# A minibinder against a Caulobacteraceae DUF982 protein

The starting design is an 87-residue helical minibinder that lays its first helix across the strands of a DUF982 domain-containing protein from a Caulobacteraceae bacterium. All structures and effects described here are predictions, with no binding measurements behind them.

Target sequence: MPIQRAYIALISWIDGDVEDADELRVFAESAESAKTLAREIWLRTKAPLWPTCRITSVEAFPPTRLSSLA

Starting design: NPLSEEDLRRIEEQGRRIKRLLLAEVLRTGRKNGVDDDDLLEEVFQDSYAAFLASGVDLRDDAAFREAYKRQRGRILRRIREIRRRQ

A model of the two together, with the target as the first chain:
Amino acid sequence: MPIQRAYIALISWIDGDVEDADELRVFAESAESAKTLAREIWLRTKAPLWPTCRITSVEAFPPTRLSSLA
Amino acid sequence: NPLSEEDLRRIEEQGRRIKRLLLAEVLRTGRKNGVDDDDLLEEVFQDSYAAFLASGVDLRDDAAFREAYKRQRGRILRRIREIRRRQ
């Protein structure tokens, strides 16, 4: 039985002069799986609406690790 | 209050934006440089966020925001390298 854990994923992106990061909550077996899943979700849901955006990095961590994140 | 409700909403949005950007940068830079201690990474994040705020940037000024953020990328890299050197 695969163990799923909650992760916060940060998808950093750029569009011309604009840089930002989107935050997603995903359930995955590992941080690496969480990053892959978050990238896939972002590409499916947000990228079609903003076709000139380009991902620059994806990071994932459990929600209890970096508690200072808003 | 000279700030409109729209101004306050924009400021709050930009405050969340810089937090996301700085945390993402700290995590990426830590990973690339072999620093993965969450307490140390949070310390780097808090330092960069404090320095960003201390710069006095107007969060509504997109060009100033971008420049201040880029300066924090350099600061984050230096702090991560210092941590790595001590390990």

On binder helix 1, R17, R20 and L21 meet the target strand carrying E19, D20 and A21. Further along, binder L23, A24 and L27 cover a nonpolar patch formed by target L10, F61, L66 and L69, while binder R28 and R31 reach target E59. Helix 2 contributes a salt bridge to target R65, and helix 3 another to target E19.

Each variant is compared with the baseline, the best design up to that point, which is initially the starting design.

## The strand contacts around target E19, D20 and E59

With R17M, the binder is expected to bind far less tightly. Binder R17 hydrogen-bonds to the backbone of target E19 and rests against D20. Methionine keeps much of the length but has neither a charge nor a side-chain donor, which may explain why no reliable complex emerges.

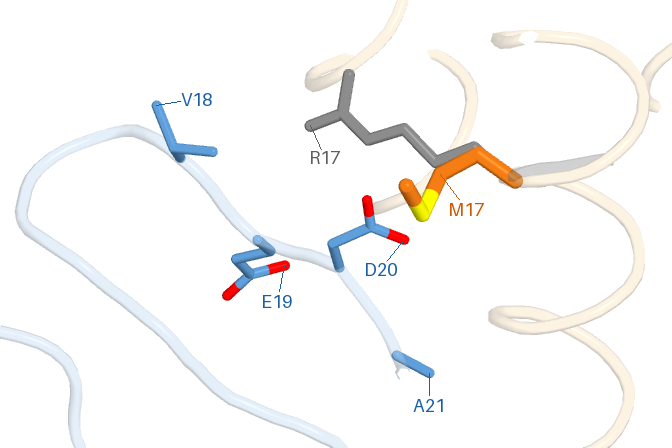
R17M laid onto the earlier design's pose near target E19 and D20, with the old side chain in gray, the new one in orange and target residues in blue. Only one of the repeated predictions is pictured each time, with dashes for its possible hydrogen bonds; the description keeps to bonds found in a majority of the models.

The R20V variant is predicted to bind the target worse. Binder R20 forms a salt bridge with target D20 and a hydrogen bond to the backbone of A21, whereas valine only lies against A21. Binder R17 takes over the pairing with target D20, apparently without making up the loss.

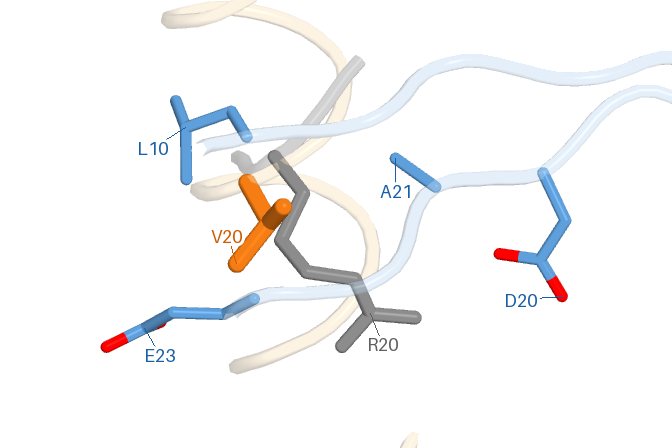
R20V with target L10, D20, A21 and E23.

Computationally, the binder carrying Y69R compares unfavorably with the baseline. Binder Y69, on helix 3, only grazes target E19, and arginine forms a salt bridge with it. That gain does not explain the result. Possibly a second positive charge adds little where binder R73 already pairs with the same glutamate.

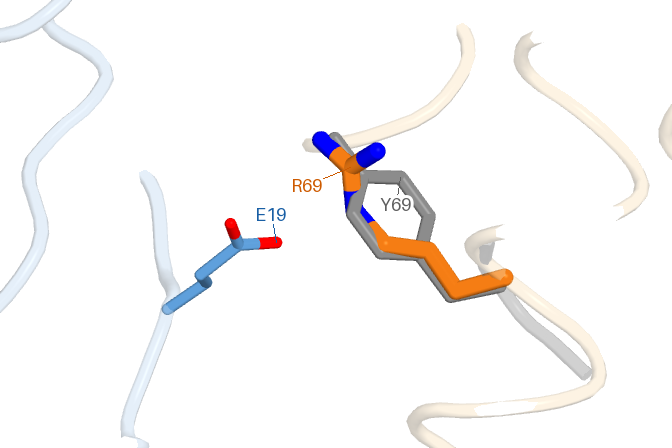
Y69R beside target E19.

The R28W variant seems, in the model, to bind much less strongly than the baseline. Binder R28 lies along target S57 and E59, and with tryptophan the binder has no dependable placement. A rigid, neutral ring probably suits this polar, acidic surface less than a flexible, positive chain does.

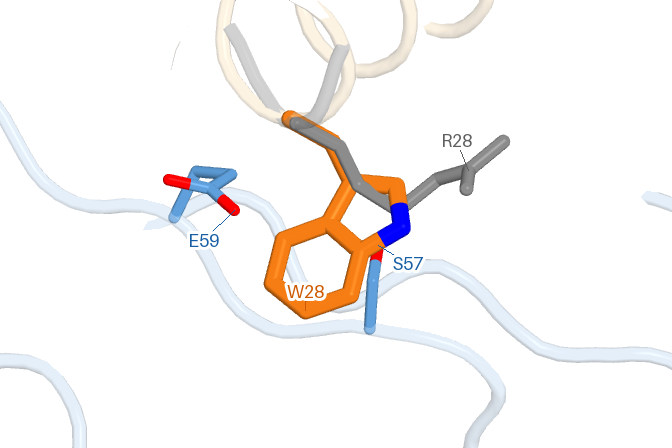
R28W overlaid on the earlier design's pose, with target S57 and E59.

Per the model, R17K leaves binding about level with the baseline. Lysine keeps both the hydrogen bond to the backbone of target E19 and the contact with D20. Set against methionine, this suggests that the position needs a positively charged donor, though not necessarily arginine. None of the substitutions so far is carried forward.

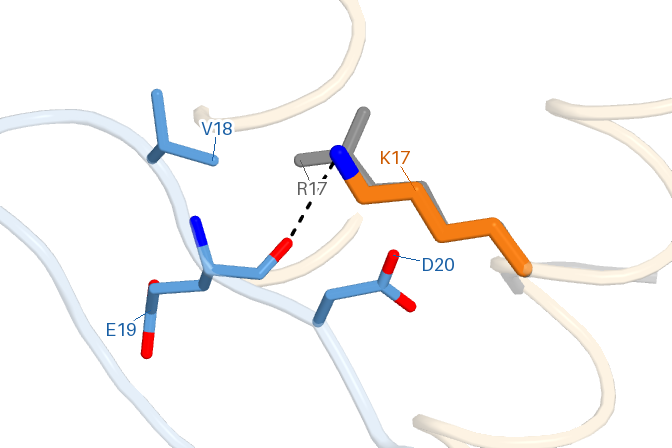
R17K with target V18, E19 and D20.

## The nonpolar patch and the target helix

With E42L, the binder is expected to bind more tightly, and this variant becomes the baseline. Binder E42, on helix 2, hardly reaches target L66, while leucine settles against both L66 and L69. Several neighboring contacts lapse, but replacing a carboxylate next to these nonpolar side chains plausibly outweighs them.

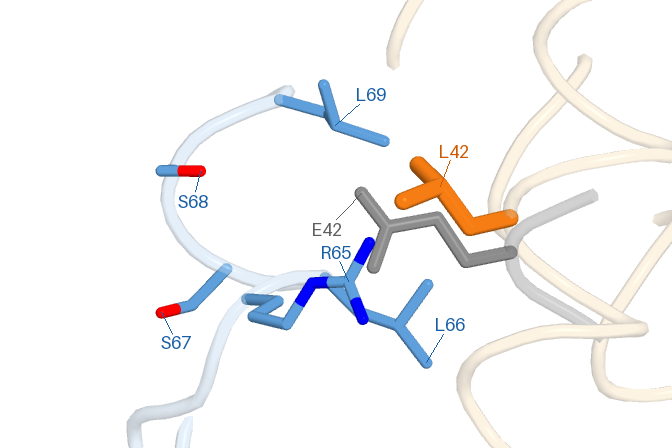
E42L with target residues R65 through L69.

The L23Q variant is predicted to bind the target far worse. In the baseline, binder L23 nestles among target L10, F61 and L66. Glutamine brings an amide into surroundings with little to hydrogen-bond to, a likely reason that the model finds no trustworthy binding mode.

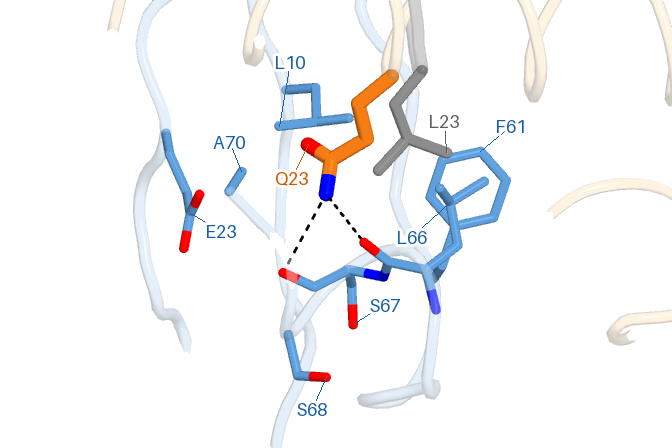
L23Q with target residues including L10, F61 and L66.

Computationally, the binder carrying L23I performs comparably to the baseline and does not replace it. Isoleucine gives up target L10 and F61, keeps L66, and reaches L69 and A70, while binder V26 and L27 also come against target L66. The patch appears to accept another branched hydrocarbon by redistributing its contacts.

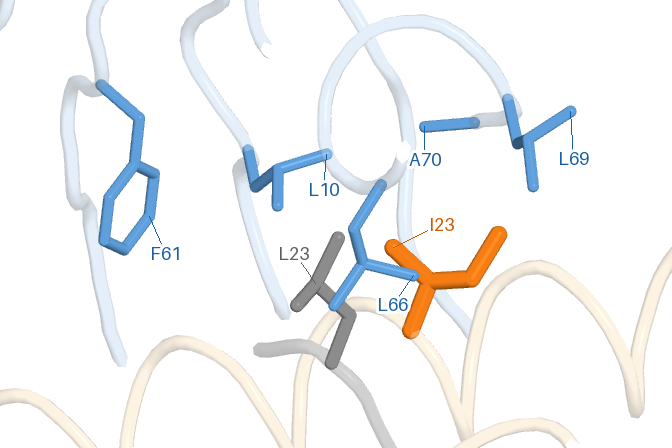
L23I with target L10, F61, L66, L69 and A70.

## The target D20 strand and the L10 surface

It seems from the prediction that the R20F variant binds much less strongly than the baseline. Phenylalanine can reproduce neither the arginine's salt bridge with target D20 nor its hydrogen bond to the A21 backbone, and no convincing pose results. Together with valine, it suggests that nonpolar packing cannot stand in for these polar contacts.

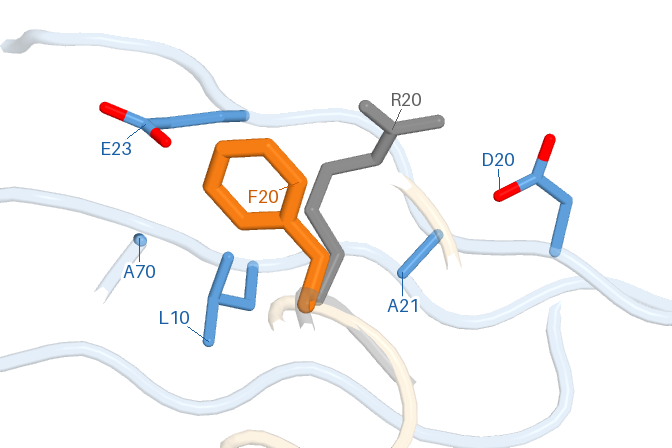
R20F laid onto the earlier design's pose, with target residues including D20, A21 and E23.

Per the model, R17M sends binding sharply downward when made in the baseline that carries L42. Here binder R17 has a salt bridge with target D20 as well as its hydrogen bond to the E19 backbone. Methionine again yields no reliable complex, so the gain on helix 2 does not appear to relieve the need for this anchor.

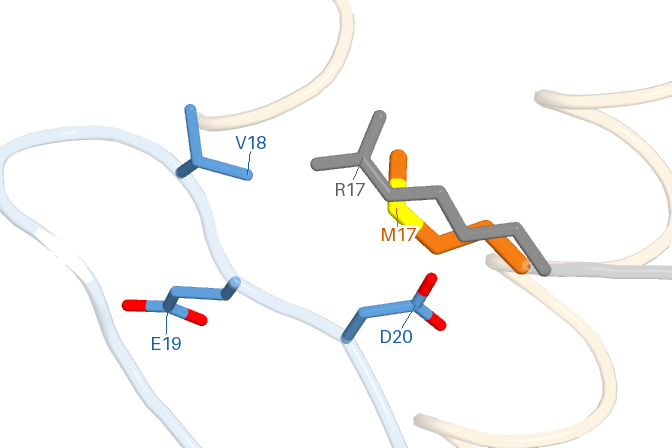
R17M with target V18, E19 and D20.

With A24G, the binder is expected to bind far less tightly. The methyl group of binder A24 sits on target L10, whereas glycine only brushes L10, S12 and E59. Binder R31 also loses a hydrogen bond to the backbone of target A60, and binder D39 its salt bridge with target R65. Glycine's tendency to loosen helices may add to the cost.

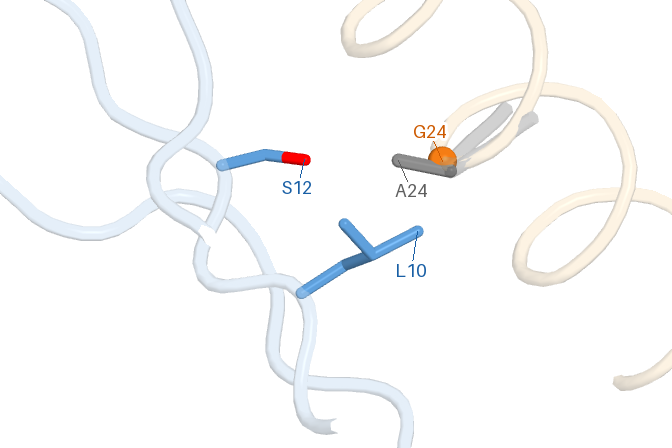
A24G with target L10 and S12.

## Around target L66 and F61

The L42W variant is predicted to bind the target about as well as the baseline, so leucine stays. Tryptophan keeps the contacts with target L66 and L69 and adds R65. There seems to be room for a large ring here, but no reward for the extra bulk.

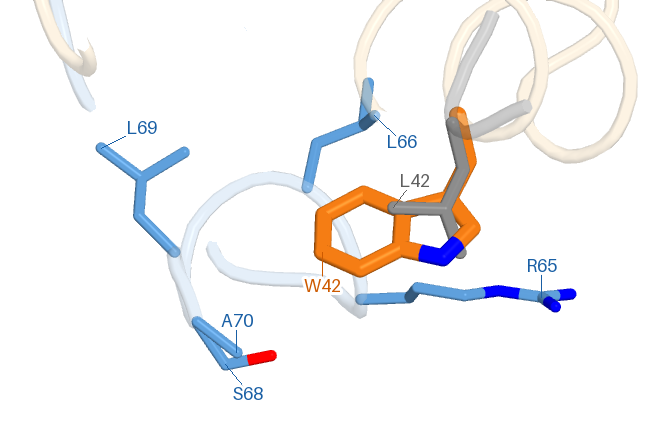
L42W with target R65, L66, S68, L69 and A70.

Computationally, the binder carrying A24W is also on a par with the baseline, which keeps alanine. Tryptophan spreads beyond target L10 to I8, E23, F61, S67 and A70. Meanwhile binder L23 leaves target L10 and binder R20 no longer packs against target A21, so the new contacts may simply offset displaced ones.

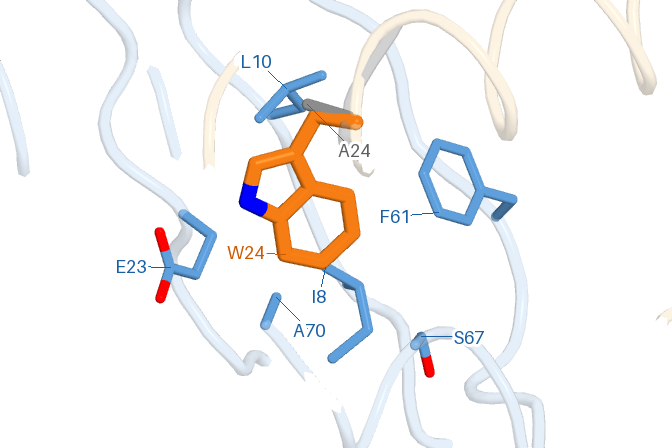
A24W, with the old binder laid onto the new pose, near target I8, L10, E23, F61, S67 and A70.

The L27M variant seems, in the model, to bind less strongly than the baseline. Methionine touches target E59 and F61 just as leucine does, so its own contacts offer no explanation. Binder R31 does end up near target K35, and repulsion between those positive charges could contribute, as could methionine's greater flexibility.

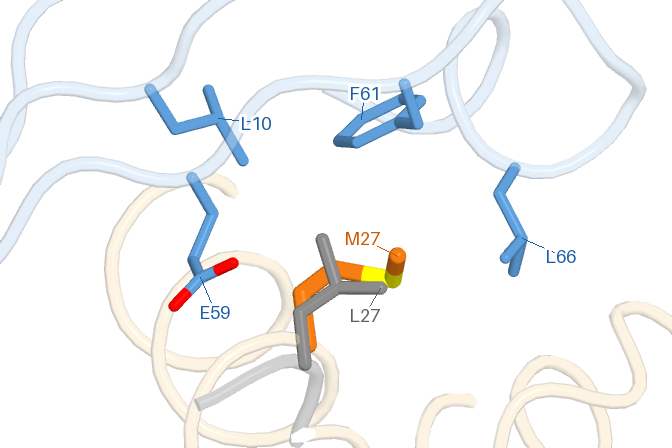
L27M with target L10, E59, F61 and L66.

## Target E19 and the C-terminal end

Per the model, Y69W moves binding upward, and the variant becomes the baseline. Binder Y69 by now rests against target E19. Tryptophan keeps that packing and adds a hydrogen bond, presumably through its ring NH. Given the earlier arginine result, this glutamate appears to favor an aromatic donor at this position over another charge.

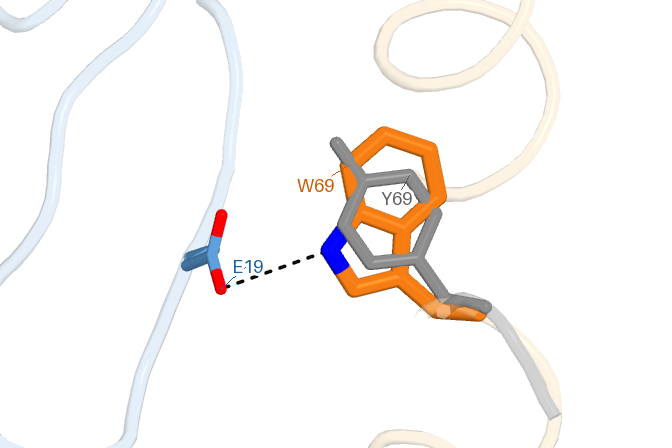
Y69W beside target E19.

With L42S, the binder is expected to bind more tightly, and serine is carried forward alongside binder W69. Leucine packs against target L66 and L69. Serine keeps only L69, but hydrogen-bonds to the backbone of target S68 and L69, while binder L23 and L27 move onto target L69. The earlier gain from leucine may therefore owe as much to removing glutamate as to adding nonpolar surface, and a small hydroxyl seems to suit the exposed backbone better still.

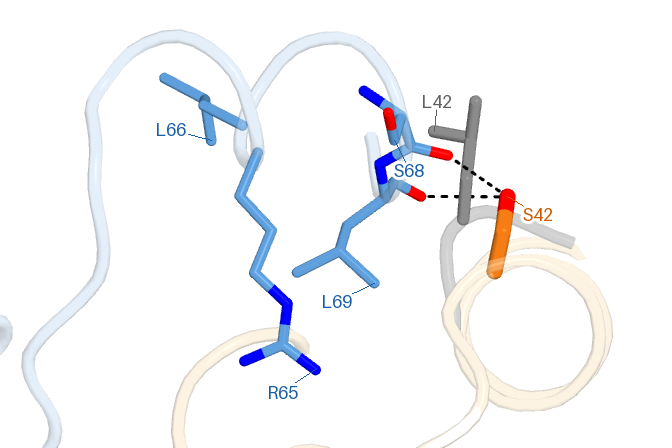
L42S with target R65, L66, S68 and L69.

The L23M variant is predicted to bind the target worse and is not kept. Methionine retains leucine's contacts with target L10 and L69 and adds L66. However, binder L27 loses target L69, and binder D38 loses target S68 and L69. The longer, unbranched chain may disturb the packing of its neighbors.

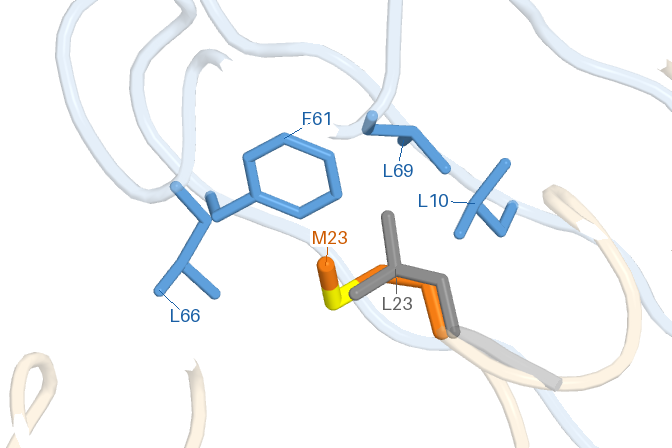
L23M with target L10, F61, L66 and L69.

## What the target wants from a binder

The best design overall is E42S+Y69W, with position 42 reached by way of leucine. It is predicted to bind far better than the starting design, with a confidently modelled interface.

Final design: NPLSEEDLRRIEEQGRRIKRLLLAEVLRTGRKNGVDDDDLLSEVFQDSYAAFLASGVDLRDDAAFREAWKRQRGRILRRIREIRRRQ

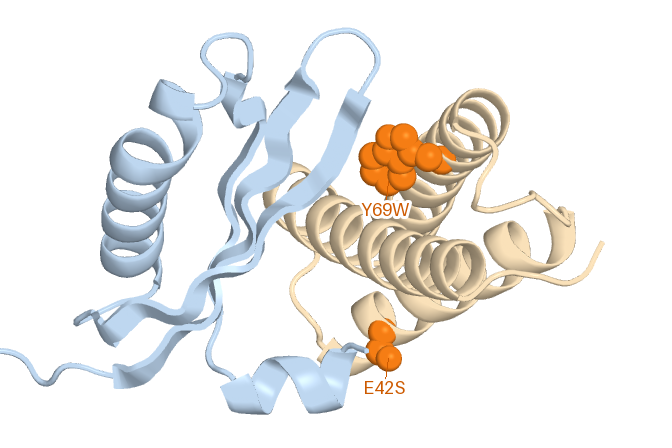
The final complex, with the target in pale blue, the binder in pale orange and the side chains of E42S+Y69W as orange spheres.

The predictions favor positive, hydrogen-bonding side chains along the acidic strand at target E19 and D20: arginine or lysine at binder position 17, and arginine at 20. They also favor keeping binder R28 by target S57 and E59. Every nonpolar replacement tried at these positions lowers predicted binding, most of them sharply.

Over the patch around target L10, F61 and L69, they favor leucine or isoleucine at binder position 23 and leucine at 27. Methionine is best avoided at both, and glutamine especially at 23. Binder position 24 can hold alanine or tryptophan, but glycine is heavily penalized.

On the flanking helices, the predictions favor a small hydroxyl at binder position 42, facing the backbone of target S68 and L69. Large nonpolar residues come next there, and glutamate last. At binder position 69, they favor a tryptophan that both packs against and hydrogen-bonds to target E19, and disfavor arginine despite its salt bridge.